The target is a bacterial UPF0033 domain-containing protein: MADITIDVCGEVCPVPVMKTDEALSTMKTGQTLEVIVDYPPSKENVQRLATFRGNKIVEVKEEGEIIKILIEKA

The starting antibody Fv, numbered sequentially along each chain, is: VH: QVQLVQSGAEVKKPGASVKVSCKAFGYTKVRARIHWVRQAPGQGLEWVGWINELNGQTRYAQKFQGRVTMTRDTSISTAYMELSRLRSDDTAVYYCARQILESKKPKISWGQGTMVTVSS VL: DIQMTQSPSSVSASVGDRVTIACQASQYIDNKLNWYQQRPGKAPQLLIYKASNLASGVPSRFSGSGSGTDFTLTINSLQPEDFATYYCQQRYSGPETFGGGTKLEIK

Computed backbone of the complex, before any changes:
């Protein structure tokens, strides 16, 4: 289970990226964040933001219209 | 299995509004969207928008922004689409479709359609 | 808005034929494409989701392929019940636009 989970389903650009950035800024190295989106462009944009901030993308899962992105804080 | 039943056909004059209902039977409380899709006589399918069944969030196609309002009443498992300032090119069959978001295999149920005729 | 262009707009074919219908998106949509079948006077029914996956109860003679912008629906060995109109729909970003449809008629 992730240490922090944010559910940003129903949101479009820029909210999923903005919320992800906010959550990561509160986290300590080694903690995990799960970001749940249902807007397909967010799949790439959230990963791009997280990687730009130096974090690791651990896993990306798609279940139906739901996309779950697991990020490890660097 | 969810069954969707829509309200009956409507005849309206230009400038009026119409509100179509879509009642779900066999409803389960899951993360789902109710889509509205219309089809003018002899024409193709046109997406109008969706409403999130649980939280009421909406997304509308740009051409309907400002004229369409989607709502739902969770106590009676019913979604609504209201279209205002009707004109003759709004004449169409309006379908609701319920999409479960979390299922790996899509579960999409369609209503039977509601004919809305706009004539002077 | 993402435009979805279907071709052909209609096709005439015989029972047993193989038919291919194309759908092209004006911009990248990954695999977020559905195919629907609509019989006259009926609501559409889902055939294919995420470009290539059969919906429940759909016969194996239907198949879908493609990703990015170019997609196809193929019907092998047409049956009498397959004469209908077929629509693609992108589900990548709003509005979730449909193609113009392809009417499949019996020859």
């Amino acid at each position: 289970m992730a240490d922090i989970t944010i559910d940003v389903c129903g949101e479009v650009c820029p909210v999923p990226v903005m919320k992800t950035d906010e959550a990561l800024s509160t986290m300590k190295t080694g903690q995990t964040l799960e970001v749940i989106v249902d807007y397909p462009p967010s799949k790439e944009n959230v990963q791009r933001l997280a990687t730009f901030r130096g974090n690791k993308i651990v896993e990306v899962k798609e279940e139906g219209e739901i996309i779950k992105i697991l990020i490890e804080k660097a | 299995q969810v069954q969707l039943v829509q309200s009956g056909a409507e005849v309206k004059k230009p400038g009026a509004s119409v509100k179509v209902s879509c009642k779900a039977f066999g409803y389960t409380k899951v993360r789902a969207r109710i889509h509205w899709v219309r089809q003018a006589p002899g024409q193709g399918l046109e997406w109008v928008g969706w409403i999130n069944e649980l939280n009421g969030q909406t997304r509308y196609a740009q051409k309907f922004q400002g004229r369409v309002t989607m709502t739902r009443d969770t106590s009676i498992s019913t979604a609504y689409m209201e279209l205002s300032r009707l004109r003759s090119d709004d004449t169409a069959v309006y379908y609701c479709a319920r999409q479960i978001l979390e299922s790996k295999k899509p579960k999409i149920s369609w209503g039977q359609g509601t004919m809305v005729t706009v004539s002077s | 808005d993402i435009q979805m262009t279907q071709s052909p707009s209609s096709v005439s074919a015989s029972v047993g034929d193989r038919v291919t219908i194309a759908c092209q998106a004006s911009q990248y949509i990954d695999n977020k494409l559905n195919w629907y079948q609509q019989r006259p006077g009926k609501a559409p029914q889902l055939l294919i989701y995420k470009a290539s996956n059969l919906a429940s109860g759909v016969p194996s003679r239907f198949s879908g392929s493609g990703s990015g912008t170019d997609f196809t629906l193929t019907i092998n060995s047409l049956q009498p019940e397959d004469f209908a109109t077929y629509y693609c729909q992108q589900r990548y970003s709003g509005p979730e636009t449909f193609g113009g449809g392809t009417k499949l008629e019996i020859k």

All structures and binding outcomes here are computed predictions, not measurements.

Mutating H:Glu102 to Pro makes for a worse predicted binder (H: and L: mark the heavy and light chains; target residues have no prefix). The glutamate, in CDR-H3, rests against Ile66 on a target strand. Proline may restrict the loop unfavorably, but the variant cannot be placed reliably, so the cause is uncertain. The starting sequence remains the working design.

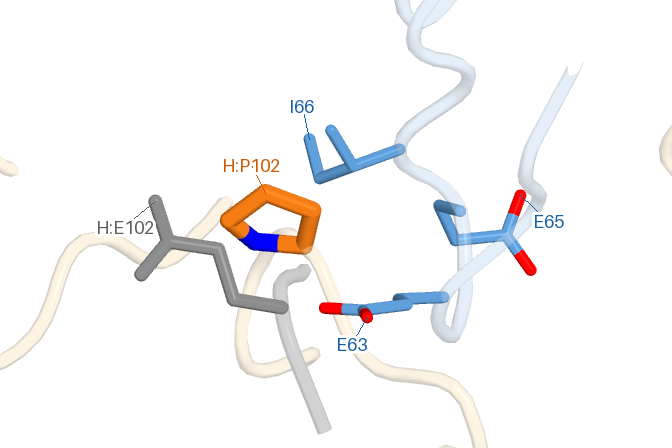
H:Glu102 to Pro, overlaid on the earlier pose near Glu63, Glu65 and Ile66, with the old side chain gray, the new one orange and target residues blue. These views use one predicted model apiece and draw its polar contacts as dashes; the text counts only contacts that most of the models share.

With H:Glu102 to His, the modelled complex weakens. Again no trustworthy pose emerges, so contacts cannot explain why a ring serves less well than an acidic chain beside Ile66. Glutamate stays.

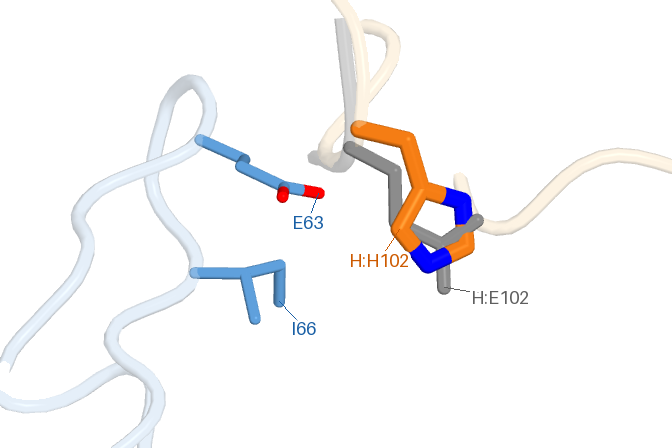
H:Glu102 to His, with target Glu63 and Ile66.

L:Gly94 to Tyr is predicted to enhance affinity greatly over the working design. This CDR-L3 glycine only grazes Tyr39, whereas tyrosine packs against both Val12 and Tyr39. The ring probably covers nonpolar surface across these target loops that glycine leaves exposed. The mutation is carried forward.

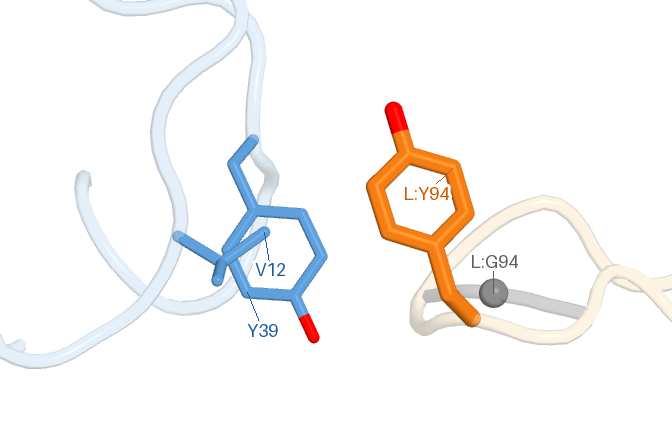
L:Gly94 to Tyr, with target Val12 and Tyr39.

The expected effect of L:Tyr94 to Thr is strongly detrimental. Threonine loses Val12 and scarcely reaches Tyr39, suggesting that it is too short to replace the ring. New hydrogen bonds from H:Arg33 to the Asp38 backbone and from H:Gln57 to Glu11 do not compensate, and H:Arg59 loses its bond to the Gly10 backbone.

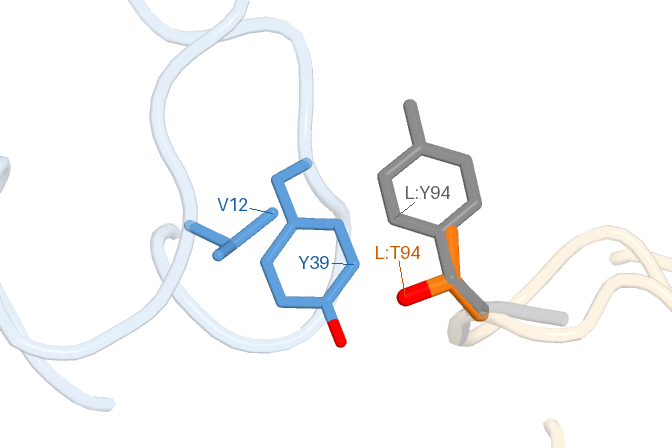
L:Tyr94 to Thr, beside target Val12 and Tyr39.

L:Tyr94 to Arg yields a much looser binder in the prediction. Arginine keeps contact with Tyr39 and forms a salt bridge with Asp38, but gives up Val12. Packing of L:Ser93 on Tyr39 and H:Leu101 on Glu65 also disappears. Of the residues tried here, only tyrosine spans Val12 and Tyr39, which plausibly explains its advantage, and it is retained.

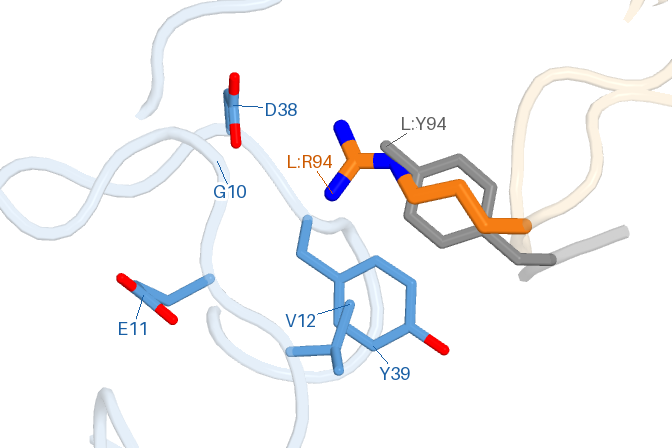
L:Tyr94 to Arg, with target Gly10, Glu11, Val12, Asp38 and Tyr39.

H:Leu101 to Trp makes for a far worse modelled binder. The CDR-H3 leucine lies against Glu65 and Ile66, and its backbone hydrogen-bonds to that of Glu65. Tryptophan lacks this bond and sits against Gly64 and Glu65 in a shifted pose, where H:Arg31 loses its salt bridge to Asp7 and H:Gln57 parts from Gly10. The indole seems too bulky to fit without displacing the antibody, and leucine stays.

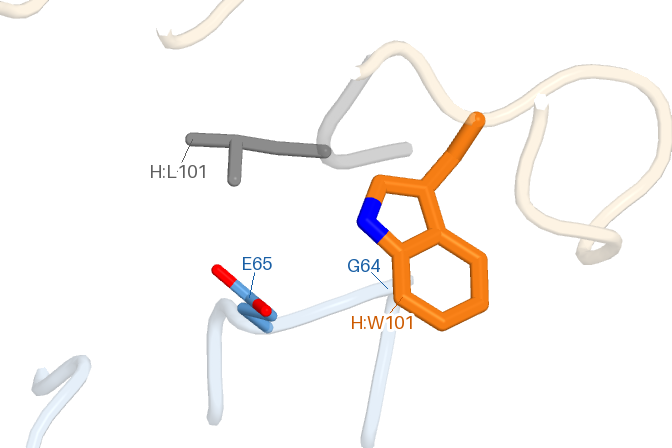
H:Leu101 to Trp near target Gly64 and Glu65, with the old binder overlaid on the new pose.

Owing to the paired mutations H:Arg33 to Tyr and L:Lys32 to Tyr, the predicted complex strengthens markedly. In CDR-H1, H:Tyr33 replaces a salt bridge to Asp38 with packing and a hydrogen bond, and also bonds to the Gly10 backbone. In CDR-L1, L:Tyr32 preserves the packing on Pro40 and trades a salt bridge to Glu62 for hydrogen bonds to Lys43 and Glu62. Nearby, L:Asp30 gains a salt bridge with Lys43.

Tyrosine may suit both sites because it offers a broad packing face while still satisfying polar partners. Neither mutation is tested alone, so the gain belongs to the pair, and both enter the working design.

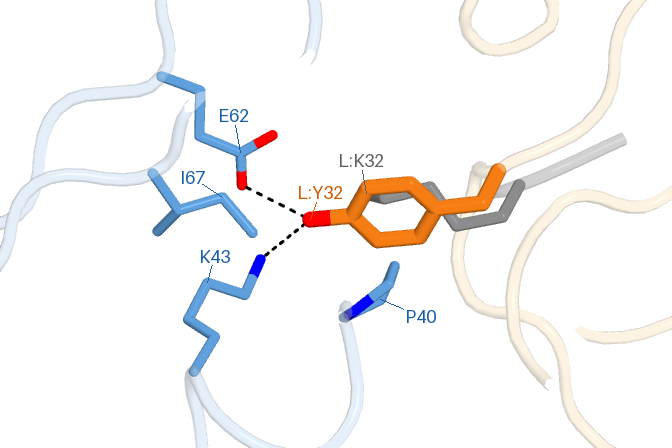
L:Lys32 to Tyr, with target Pro40, Lys43, Glu62 and Ile67.

H:Arg31 to Trp is predicted to reduce affinity sharply. The CDR-H1 arginine pairs with Asp7 and touches Cys9. Tryptophan contacts both but cannot complement the aspartate's charge, a likely source of the penalty. The hydrogen bond from L:Tyr32 to Lys43 and the salt bridge from L:Arg91 to Glu65 are lost as well, and arginine is kept.

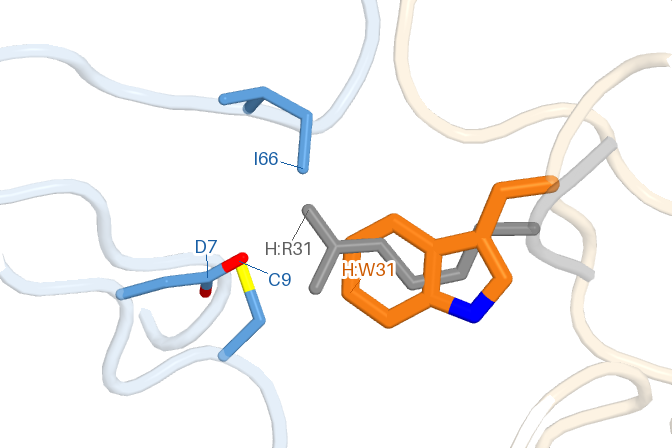
H:Arg31 to Trp, with target Asp7, Cys9 and Ile66.

For L:Tyr92 to Val, the computed effect on affinity is severely detrimental. This CDR-L3 tyrosine lies across Pro40 and Pro41 in a target helix, while valine reaches only Pro40. Aromatic faces pack well against proline rings, so reduced coverage probably matters. Contacts of H:Arg31 with Cys9 and L:Asp30 with Lys43 also lapse, as does the hydrogen bond from H:Gln99 to Glu65. A new salt bridge between H:Glu102 and Lys68 does not rescue the variant.

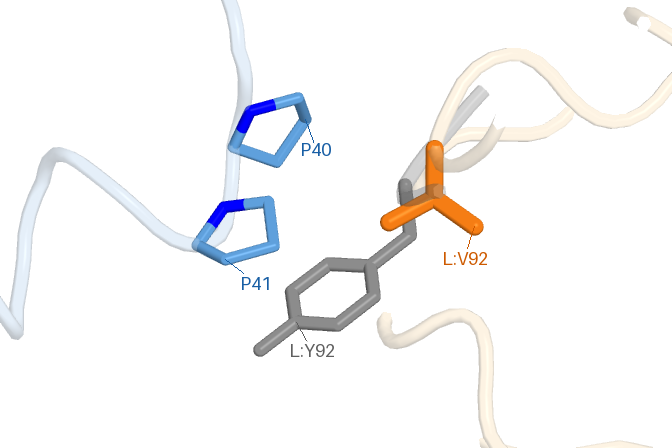
L:Tyr92 to Val, with target Pro40 and Pro41.

L:Ser93 to Val yields a binder predicted to be about equivalent to the working design. Valine retains serine's contact with Tyr39 and adds Pro41, but the extra packing brings no evident benefit at this CDR-L3 position. Serine stays.

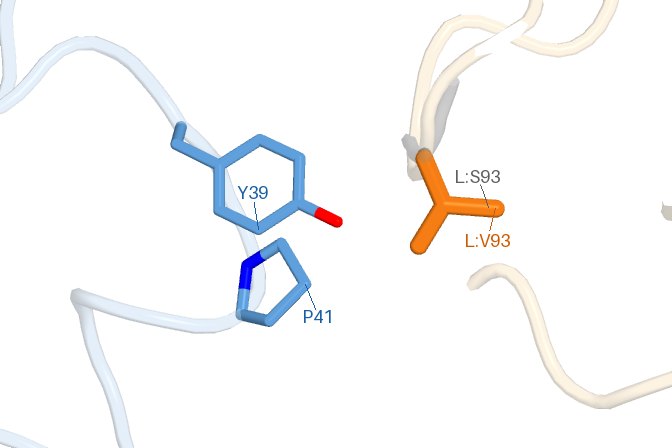
L:Ser93 to Val, with target Tyr39 and Pro41.

L:Tyr92 to Thr makes for a much poorer predicted binder. Threonine merely brushes Tyr39, Pro40 and Pro41. In addition, L:Asp30 and L:Tyr32 lose their bonds to Lys43, and H:Arg31 leaves Cys9. Short branched residues thus fare badly here whether polar or nonpolar, which points to a need for the broad ring of the retained tyrosine.

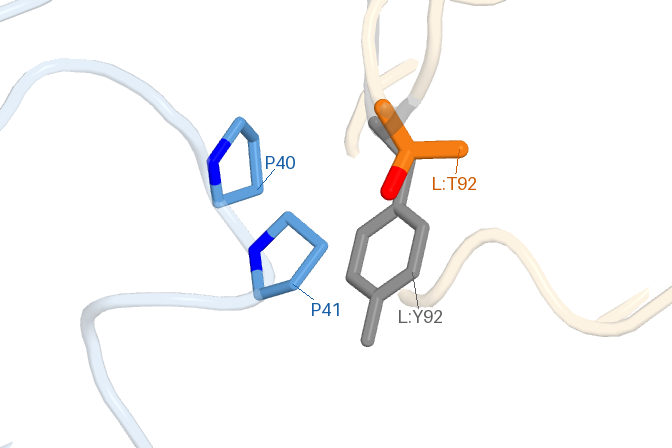
L:Tyr92 to Thr, beside target Pro40 and Pro41.

After H:Lys104 to Leu, the modelled complex is about as stable as before. The CDR-H3 lysine hardly meets Gly64, and leucine instead settles against Glu63. The position appears peripheral, and the mutation is not adopted.

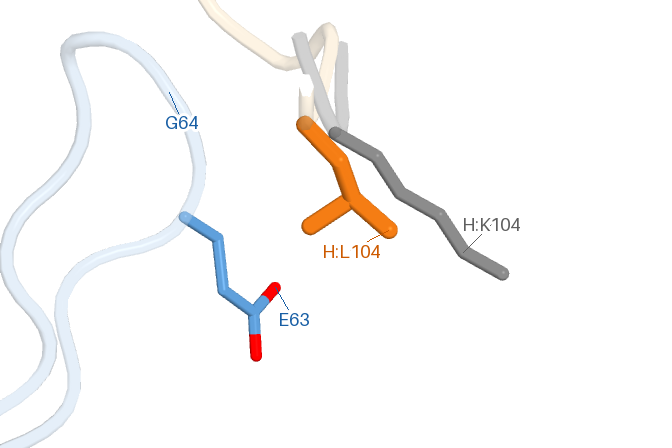
H:Lys104 to Leu, with target Glu63 and Gly64.

H:Leu101 to Lys is predicted to lower affinity. Leucine packs against Glu65 and Ile66, whereas lysine packs against Asp38 and Ile66, forms salt bridges with Asp38 and Glu65, and makes a backbone hydrogen bond with Glu65. Neither it nor H:Gln99 now packs on Glu65. The new charge pairs may not repay that loss and the cost of stripping water from lysine, and leucine remains.

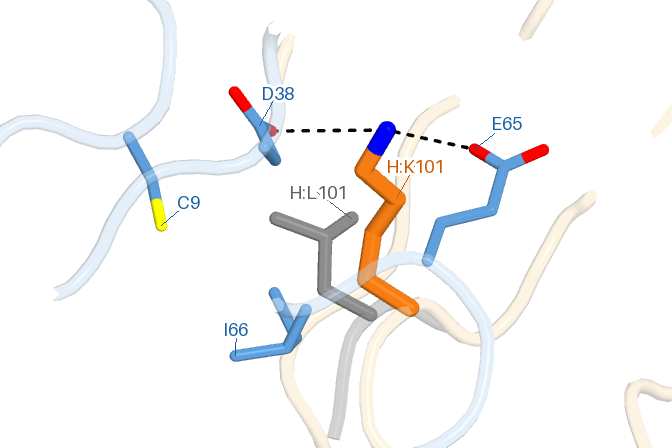
H:Leu101 to Lys, with target Cys9, Asp38, Glu65 and Ile66.

The expected effect of H:Gln99 to Ile is beneficial. Both residues pack against Glu65 from CDR-H3, but only glutamine hydrogen-bonds to it, so the contacts alone do not explain the gain. Isoleucine may fill the space better or steady the base of the loop. It joins the working design.

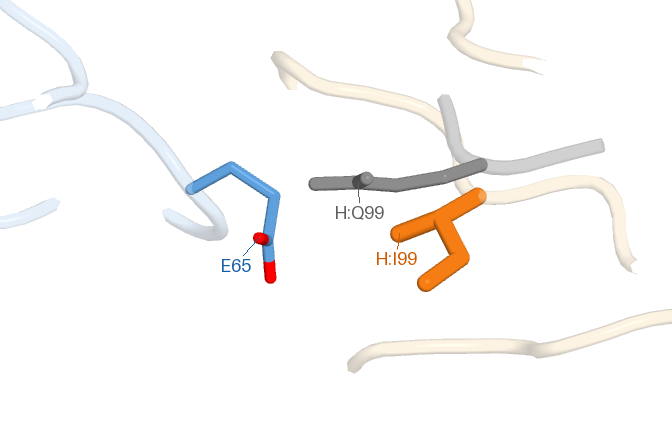
H:Gln99 to Ile, with target Glu65.

L:Arg91 to Asn yields a far looser computed binder. The CDR-L3 arginine forms a salt bridge with Glu65, while the shorter, neutral asparagine only skims Pro40. The heavy-chain contacts also rearrange: H:Tyr33 and H:His35 engage Glu65, H:Arg31 exchanges Cys9 for Ile66, and H:Tyr33 and H:Trp50 release Gly10. The new contacts apparently cannot replace a positive partner for Glu65, and arginine is kept.

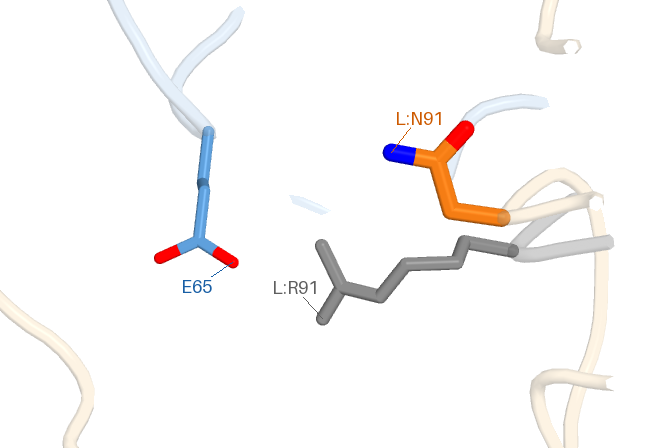
L:Arg91 to Asn, with target Glu65.

H:Arg31 to Tyr makes for a far weaker binder in the model and is set aside. Its pose is too uncertain to show what becomes of the contacts with Asp7 and Cys9. Together with the tryptophan variant, however, it suggests that an aromatic ring is no substitute for the salt bridge.

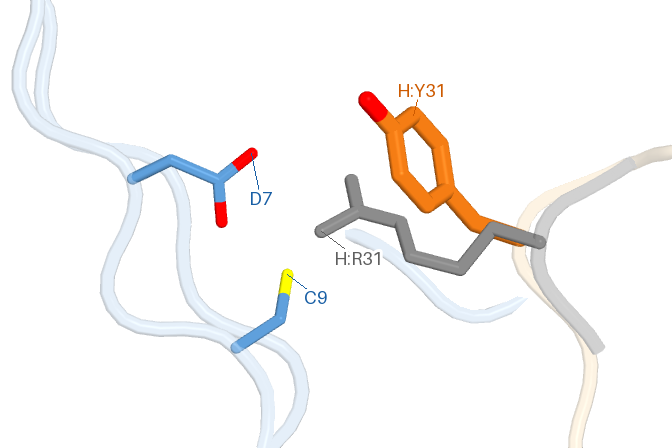
H:Arg31 to Tyr, overlaid on the earlier pose near target Asp7 and Cys9.

With L:Ser93 to Asp, the predicted strength of the complex is essentially unchanged. Aspartate keeps the packing against Tyr39 and adds a hydrogen bond to it, perhaps merely replacing a bond to water. Serine is retained.

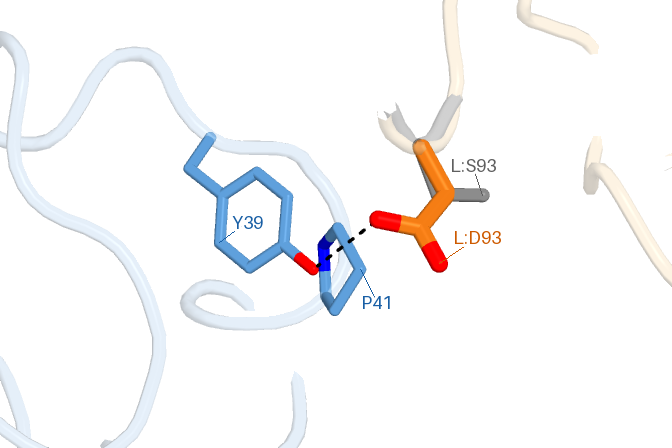
L:Ser93 to Asp, with target Tyr39 and Pro41.

The best design of the series combines H:Arg33 to Tyr, H:Gln99 to Ile, L:Lys32 to Tyr and L:Gly94 to Tyr. It has a confidently modelled interface and is predicted to bind far better than the start.

Its sequence is: VH: QVQLVQSGAEVKKPGASVKVSCKAFGYTKVRAYIHWVRQAPGQGLEWVGWINELNGQTRYAQKFQGRVTMTRDTSISTAYMELSRLRSDDTAVYYCARIILESKKPKISWGQGTMVTVSS VL: DIQMTQSPSSVSASVGDRVTIACQASQYIDNYLNWYQQRPGKAPQLLIYKASNLASGVPSRFSGSGSGTDFTLTINSLQPEDFATYYCQQRYSYPETFGGGTKLEIK

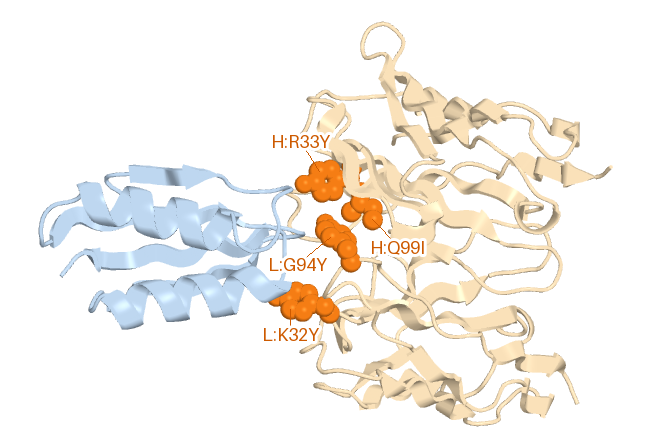
The final complex, with the target pale blue, the binder pale orange and side chains that differ from the start as orange spheres.

Against this target, the predictions favor aromatic coverage of nonpolar surface, with L:Tyr94 across Val12 and Tyr39 and L:Tyr92 over Pro40 and Pro41. They favor arginine at H:31 and L:91, opposite Asp7 and Glu65. Charge matching is not a universal rule, however, since H:Tyr33 and L:Tyr32 together outperform basic residues beside Asp38 and Glu62. In CDR-H3, the preference near Glu65 and Ile66 is for the medium-sized aliphatic residues H:Ile99 and H:Leu101, followed by H:Glu102.

L:Ser93 and H:Lys104 tolerate the substitutions tried, without predicted gain. The models argue against replacing the CDR-L3 tyrosines with short residues or L:Tyr94 with arginine, removing the charge at H:31 or L:91, and placing tryptophan or lysine at H:101 or proline or histidine at H:102.